Target, a DUF3795 domain-containing protein from Chloroflexota: MDYVLDGYCGVYCGACPILLATKTGKLEEDQQCYGCKSEKPTGFCETCGIKACAINKEFEFCIQCNKLMACDLMLKFRSDTQYPYGQCVMKNMELIKEIGLPAWLEMQSKRWRCEKCGEPHSWYHETCSQCGQTVKDYKAEL

Starting minibinder: QPPRRRRRLREELRELYRRFREAVRARGVRYNDAQFKPADPNDPNYAGQELFYMYMELARELLQVQ

Folding the sequences together gives this model.
């Protein structure tokens, strides 16, 4: 089963804690996520309004929607203070539009690795879980 | 990080997912709901947001995120 690392809303799934936990092999099958656009997204995606809207409008990313700046779903997603990575997605989509998806995915795969040991880390890690080196969490991307 | 806490999180997540699936099925095919966290606990998207938070908590525990 292949990972798909971009989401409709501008997330990079490769640094999602759930996707990274899936790669550890320690999650039960019904807890796994291979990405928002994959054949096996996490179960809460069954009612994700952002994904459903993008699919219905045949958009690859929400930045293609001319109503994005007033979109209530995106505003709520970008306002979550408990899991605040959503604050990064507008800049992500702007960069995807500027440089293209393949180039963006390549940059993201390098961005979310420990500079000392190369271990992948999530949006929320402040230290590398393998070597202890300080890493840049999502706040560095705001 | 205790294995008992991770096992409890997994069990709660599975039960919450089961309840979520039943609520979605009972209401038929769901299209866009305007809220990630609706006020009504019986709204399927309420349980969906709880699933997201529980998945994130379990994942952070497994990854040792501080």
């Amino acid at each position: 089963m292949d990972y798909v690392l971009d989401g409709y809303c501008g997330v990079y799934c490769g640094a999602c804690p759930i996707l990274l936990a899936t790669k550890t092999g320690k999650l039960e099958e019904d807890q796994q996520c291979y990405g928002c656009k994959s054949e096996k997204p996490t179960g809460f995606c069954e009612t994700c309004g952002i994904k459903a809207c993008a699919i219905n409008k045949e958009f690859e990313f929400c930045i293609q929607c001319n109503k994005l700046m007033a979109c209530d779903l995106m505003l709520k997603f970008r306002s979550d203070t408990q899991y605040p990575y959503g604050q990064c997605v507008m800049k992500n989509m702007e960069l995807i539009k500027e440089i293209g998806l393949p180039a963006w995915l390549e940059m993201q795969s390098k961005r979310w690795r420990c500079e000392k040991c190369g271990e992948p880390h999530s949006w929320y890690h402040e230290t590398c879980s393998q070597c202890g080196q300080t890493v840049k969490d999502y706040k560095a991307e705001l | 990080q205790p294995p008992r806490r991770r096992r409890r999180l997994r069990e709660e997540l599975r039960e919450l997912y089961r309840r979520f699936r039943e609520a979605v099925r009972a209401r038929g095919v769901r299209y866009n709901d305007a809220q990630f966290k609706p006020a009504d606990p019986n709204d399927p998207n309420y349980a969906g947001q709880e699933l997201f938070y529980m998945y994130m908590e379990l994942a952070r525990e497994l990854l040792q995120v501080q």

The site on the target combines a largely nonpolar helical patch (P17, I18, L20, A21) with an exposed aromatic residue, F44. Around them lie K26 to Q31, the stretch from K76 to Y83, and a loop carrying Y124 to S129. The binder meets this surface with two helices and the long loop between them. All structures and binding effects described here come from computation, with no measurement behind them.

## Step 1: positions 52 and 55

F52->H + Y55->F alters two aromatics on the binder's second helix. Both rest against the target's F44, and Y55 also touches its I18. The variant ranks worse than the starting design, which is kept. It has no reliable modelled pose, so its contacts are unknown. A polar histidine may be a poor partner for F44, but the two mutations cannot be separated here.

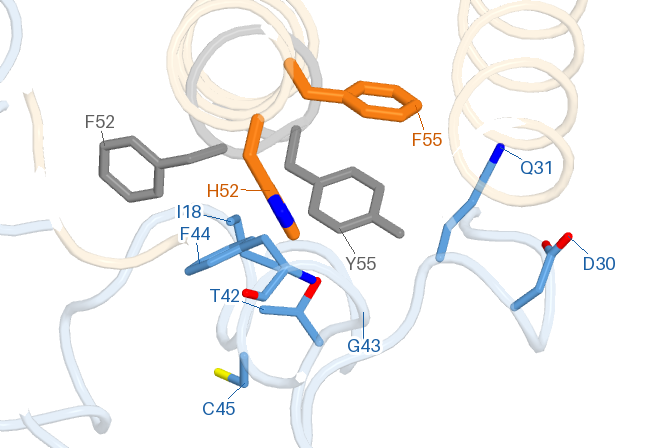
F52->H + Y55->F overlaid on the earlier pose near target I18, Q31 and F44, with old side chains gray, new ones orange and target residues blue. The close-ups each come from a single predicted structure, whose polar contacts are dashed; the description keeps to bonds found in a majority of the models.

## Step 2: positions 54 and 60

M54->R + R60->K also falls on the second helix. M54 has no consistent contact with the target, while R60 leans on target Y124. This pair is predicted to bind far more tightly and becomes the best design so far.

K60 lies against target P17 and H125 and makes a backbone hydrogen bond with H125, while R54 still has no steady partner. The slimmer lysine may fit this corner better than arginine, though a contribution from R54 cannot be excluded. Elsewhere, binder Q35 reaches target F77, and binder F36 shifts to target K76.

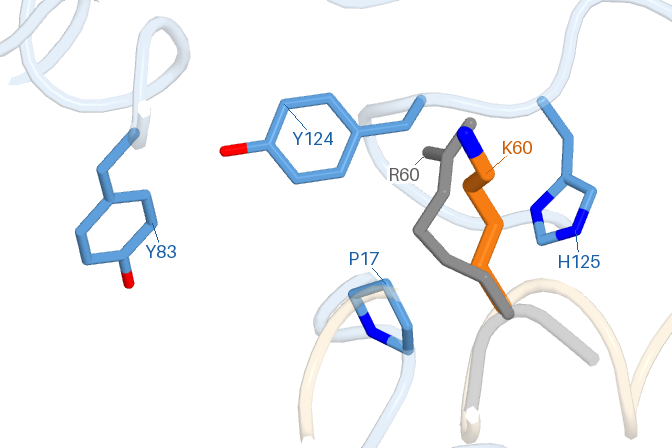
R60->K with target P17, Y83, Y124 and H125.

## Step 3: positions 34, 35, 55 and 59

A34->L + Q35->M + Y55->F + A59->I spans the loop and second helix. A34 grazes target L73, Q35 touches target F77, and A59 sits on target P17 and I18. Y55 contacts the target's I18 and F44 and now hydrogen-bonds to its T42 and Q31 backbone. The variant ranks better, and all four mutations are carried forward.

I59 extends to target A21 and L27, and M35 adds target C48 and I50. F55 gives up the hydrogen bonds but packs against target I18, Q31 and F44, while L34 remains marginal. Fuller nonpolar packing probably explains the gain, though no mutation can claim it alone. Since F55 is acceptable here, H52 becomes the likelier problem in step 1.

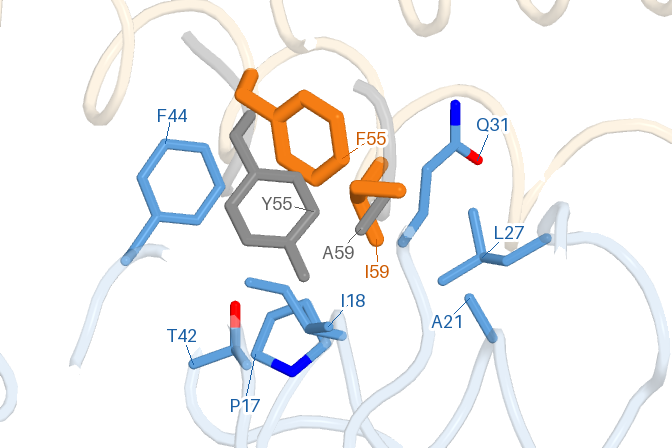
Y55->F + A59->I with target P17, I18, A21, L27 and F44.

## Step 4: positions 53 and 59

In Y53->R + I59->A, the tyrosine being replaced hydrogen-bonds to target D80 and lies along D80 and Q82, and the isoleucine covers target P17, I18, A21 and L27. The result ranks far worse and is dropped.

R53 only brushes target Q82 and Y83, forming no salt bridge with D80 despite its charge. A59 no longer reaches target A21 or L27. Either loss could account for the decline.

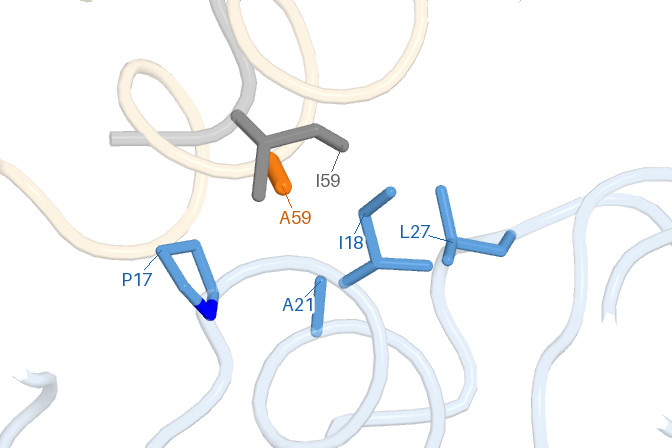
I59->A with target P17, I18, A21 and L27.

## Step 5: positions 17, 31, 32 and 53

Y17->L + Y31->L + N32->Q + Y53->Q replaces three tyrosines and an asparagine. Y17, on the first helix, touches target D30, Q31 and F44 and hydrogen-bonds to the D30 backbone. In the loop, Y31 rests on target T47, and N32 skims target T47 and G49. Y53 holds target D80 and Q82.

Predicted binding is far weaker, with no dependable pose, and the mutations are discarded. Removing so much aromatic surface, along with hydrogen-bonding hydroxyls, is a plausible cause.

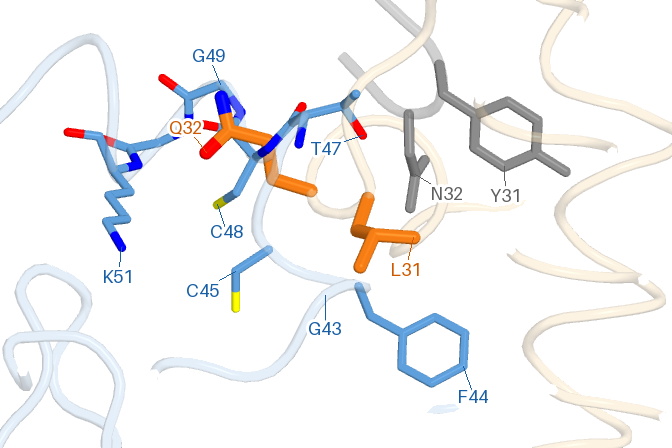
Y31->L + N32->Q overlaid on the earlier pose near target F44, T47, C48 and G49.

## Step 6: position 63

L63->K changes a leucine late in the second helix that nestles among target P17, L20, A21 and H125. On its own, this mutation is predicted to bind far more weakly, so the leucine stays. The variant cannot be placed with confidence. The likely reason is that this mostly nonpolar pocket offers nothing to offset the cost of stripping water from a charged amine.

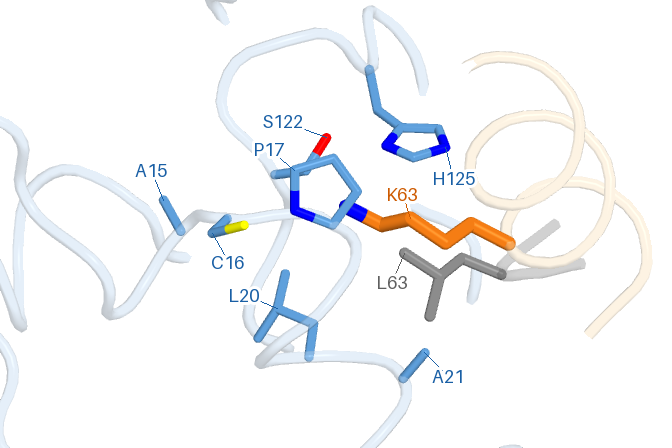
L63->K overlaid on the earlier pose near target P17, L20, A21 and H125.

## Step 7: positions 14 and 50

R14->Y + E50->R changes a charged residue on each helix. R14 forms a salt bridge with target E28, and E50 is only loosely in touch with target Q82. The variant ranks far worse and is set aside. Its pose is uncertain. Tyrosine cannot make the salt bridge, which may matter, but the charge reversal at binder position 50 could also be responsible.

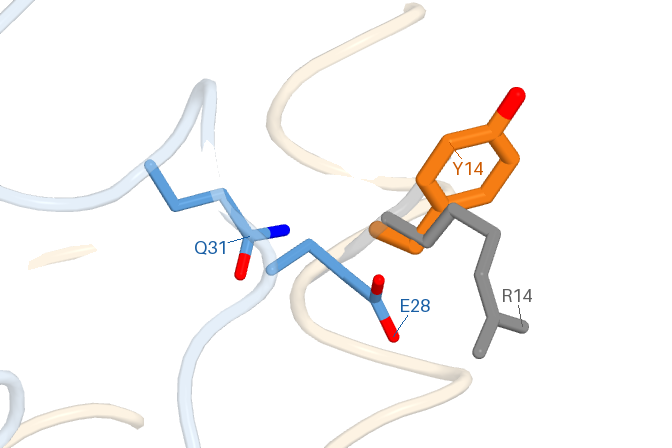
R14->Y with target E28 and Q31.

## Step 8: positions 14, 30, 62 and 64

The mutations are R14->K + R30->K + L62->K + Q64->Y. R14 pairs with target E28, R30 grazes target T47, and L62 lies against target K26. Q64 touches target H125 and S129 and hydrogen-bonds to the target's T127 backbone.

This set is predicted to bind far more weakly and is not kept. No trustworthy pose emerges. K62 would put a positive charge beside target K26, and a bulky Y64 might not preserve the glutamine's hydrogen bond, but both explanations are conjecture.

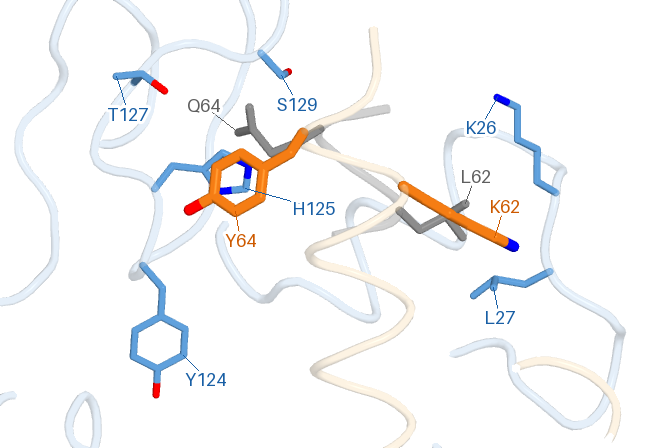
L62->K + Q64->Y with target K26, H125, T127 and S129.

## Step 9: position 36

F36->I replaces a loop phenylalanine that rests on target K76. The ranking is essentially unchanged, and the best design so far retains F36. I36 touches target K76 and F77, and binder N32 gains a backbone hydrogen bond with target G49. A branched nonpolar side chain apparently serves about as well as a ring here.

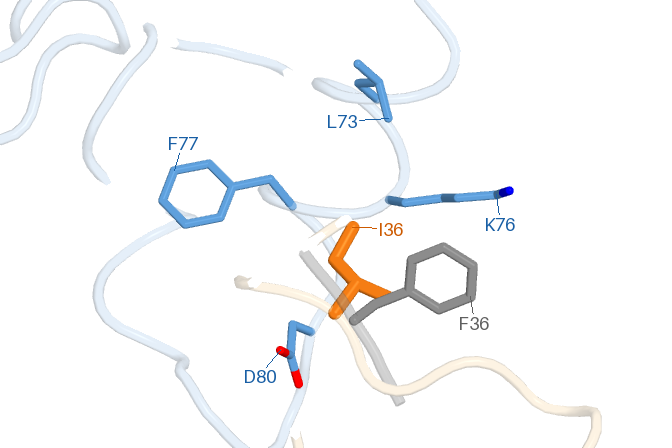
F36->I with target L73, K76, F77 and D80.

## Step 10: positions 53 and 66

Y53->L + Q66->L turns two hydrogen-bonding residues into leucines. Y53 bonds to target D80 and packs along Q82, while Q66, at the binder's C terminus, bonds to the backbone of target S129. The pair ranks far worse and is rejected.

L53 keeps target Q82 but loses D80, and L66 moves over to target T24 and K26. The new packing does not seem to make up for the lost hydrogen bonds.

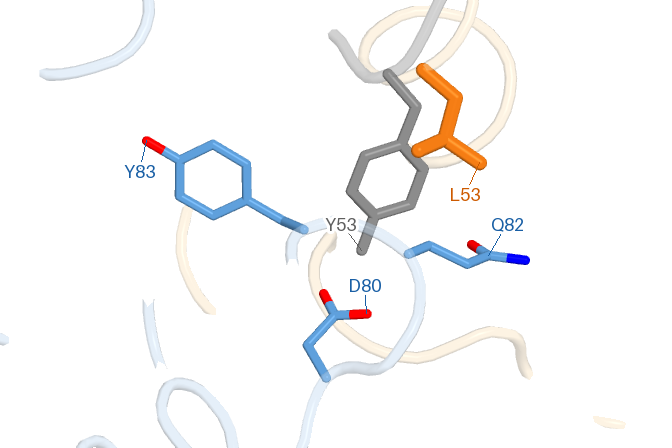
Y53->L with target D80, Q82 and Y83.

## Step 11: positions 36 and 63

F36->R + L63->R puts arginine in place of the ring on target K76 and the leucine among target P17, L20, A21 and H125. Far weaker binding is predicted, and neither mutation is retained. There is no reliable pose to inspect. R63 probably meets the same difficulty as lysine in step 6, and R36 may be repelled by target K76.

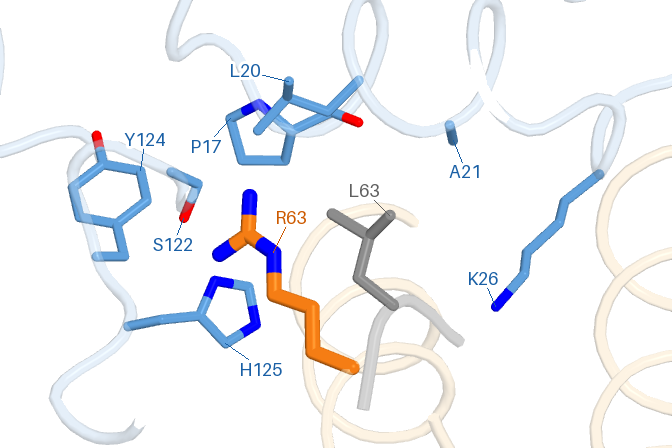
L63->R overlaid on the earlier pose near target P17, L20, A21 and H125.

## Step 12: positions 30 and 63

R30->F + L63->K combines a change in the loop, where R30 hardly reaches target T47, with lysine in place of the leucine beside target L20 and A21. It ranks far worse, lacks a convincing pose and is dropped. L63->K alone was enough for such a decline, so this says little about F30 except that it provides no rescue.

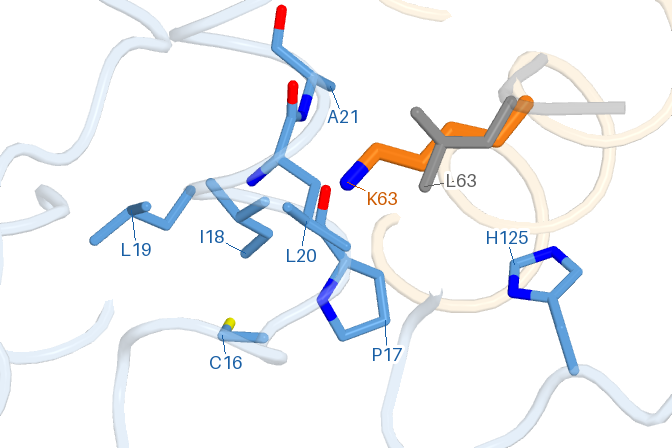
L63->K overlaid on the earlier pose near target P17, I18, L20, A21 and H125.

## Step 13: positions 31, 35, 41 and 53

Y31->L + M35->R + P41->E + Y53->R mostly affects the loop. Y31 sits on target T47, M35 covers target C48, I50 and F77, P41 has no lasting contact, and Y53 engages target D80 and Q82. The variant is predicted to bind far more weakly and goes no further.

L31 finds target F44 and a backbone hydrogen bond with T47, and E41 makes no steady contact. Both new arginines barely reach the target, and binder K60 loses target P17 and H125. The arginines seem poor substitutes for the packing they replace, though the blame cannot be divided.

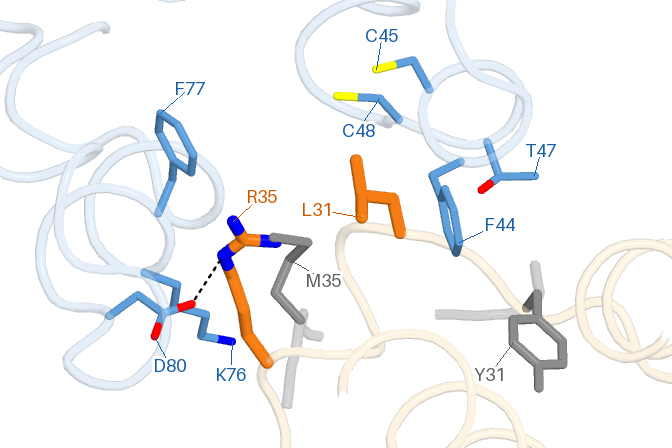
Y31->L + M35->R, with the earlier binder overlaid on the new pose, near target F44, T47, C48 and F77.

## Step 14: positions 36 and 50

F36->R + E50->I alters the phenylalanine on target K76 and the glutamate at the edge of target Q82. The ranking is far worse, leaving the best design so far in place, and the pose is unresolved. As in step 11, R36 would bring like charges together, but I50 on the binder may also suit its polar surroundings poorly.

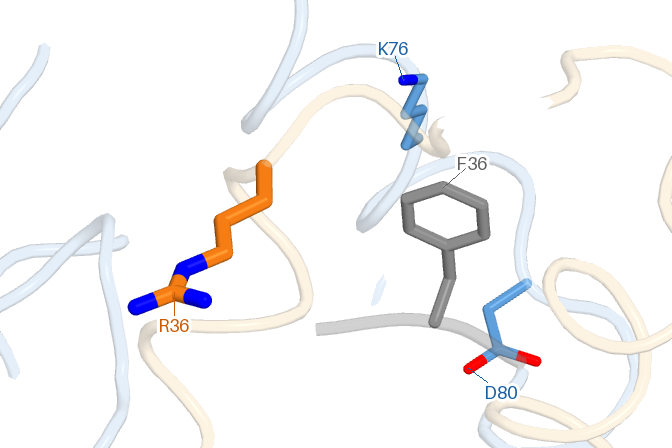
F36->R overlaid on the earlier pose near target K76 and D80.

## Step 15: positions 52 and 64

F52->L + Q64->S shrinks two side chains. F52 packs against target F44, and Q64 spans target H125 and S129 while bonding to the T127 backbone. The pair is predicted to bind far more weakly and is not adopted.

L52 still touches target F44, but S64 only grazes target S129. Binder K60 also loses its hydrogen bond with target H125, and binder Y53 its packing on target D80. Serine is probably too short for this loop, although the loss of the ring at position 52 may contribute.

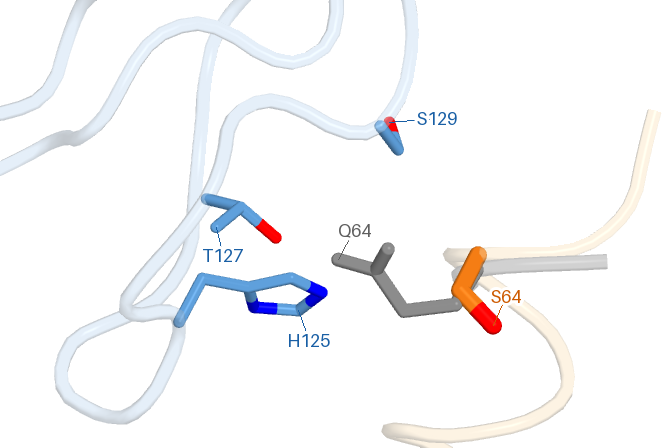
Q64->S with target H125, T127 and S129.

## Step 16: position 50

E50->Q removes the charge from a residue that scarcely touches target Q82, while keeping its size. The variant ranks better and becomes the best design so far.

Q50 hydrogen-bonds to target Q82. An amide can donate as well as accept hydrogen bonds, and losing a negative charge in the region of target D80 may also help. The binder's loop rearranges too: F36 leaves target K76 for C48, F77 and Y83, while M35 lets go of C48 and F77.

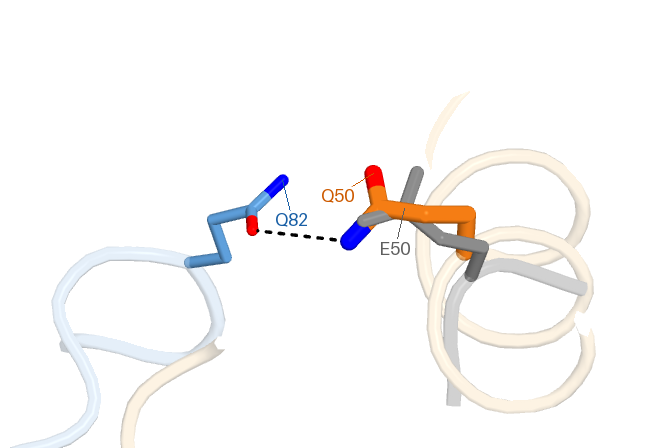
E50->Q with target Q82.

## What the predictions favor

The best design overall comes from step 16: QPPRRRRRLREELRELYRRFREAVRARGVRYNDLMFKPADPNDPNYAGQQLFYRFMELIKELLQVQ

It carries A34->L + Q35->M + E50->Q + M54->R + Y55->F + A59->I + R60->K, ranks far better than the start, and has a confidently predicted interface.

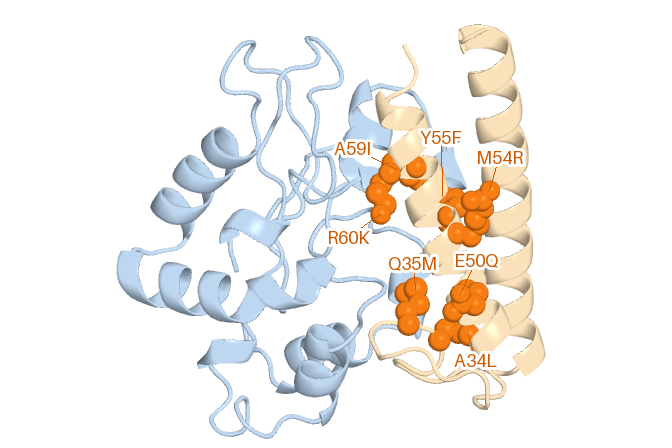
The whole final complex, with the target pale blue, the binder pale orange and side chains that differ from the start as orange spheres.

The predictions favor a nonpolar face on the binder's second helix. M56, I59 and L63 cover the target's P17 to A21 patch, while Y17, F20, F52 and F55 gather around target F44. Binder position 36 suits a sizable nonpolar side chain, with phenylalanine and isoleucine about equal where compared.

Around this core, the models favor polar side chains long enough to reach their partners: Q50 for target Q82, Y53 for target D80, K60 for target H125, Q64 for the target's T127 backbone and R14 for target E28. Of these, only Q50 is supported by a mutation made alone.

The clearest thing to avoid is a positive charge at binder position 63. On evidence from combined mutations, the predictions also disfavor arginine at 35 or 36, replacing Y53 or R14, and shrinking the side chains at 52, 59 or 64.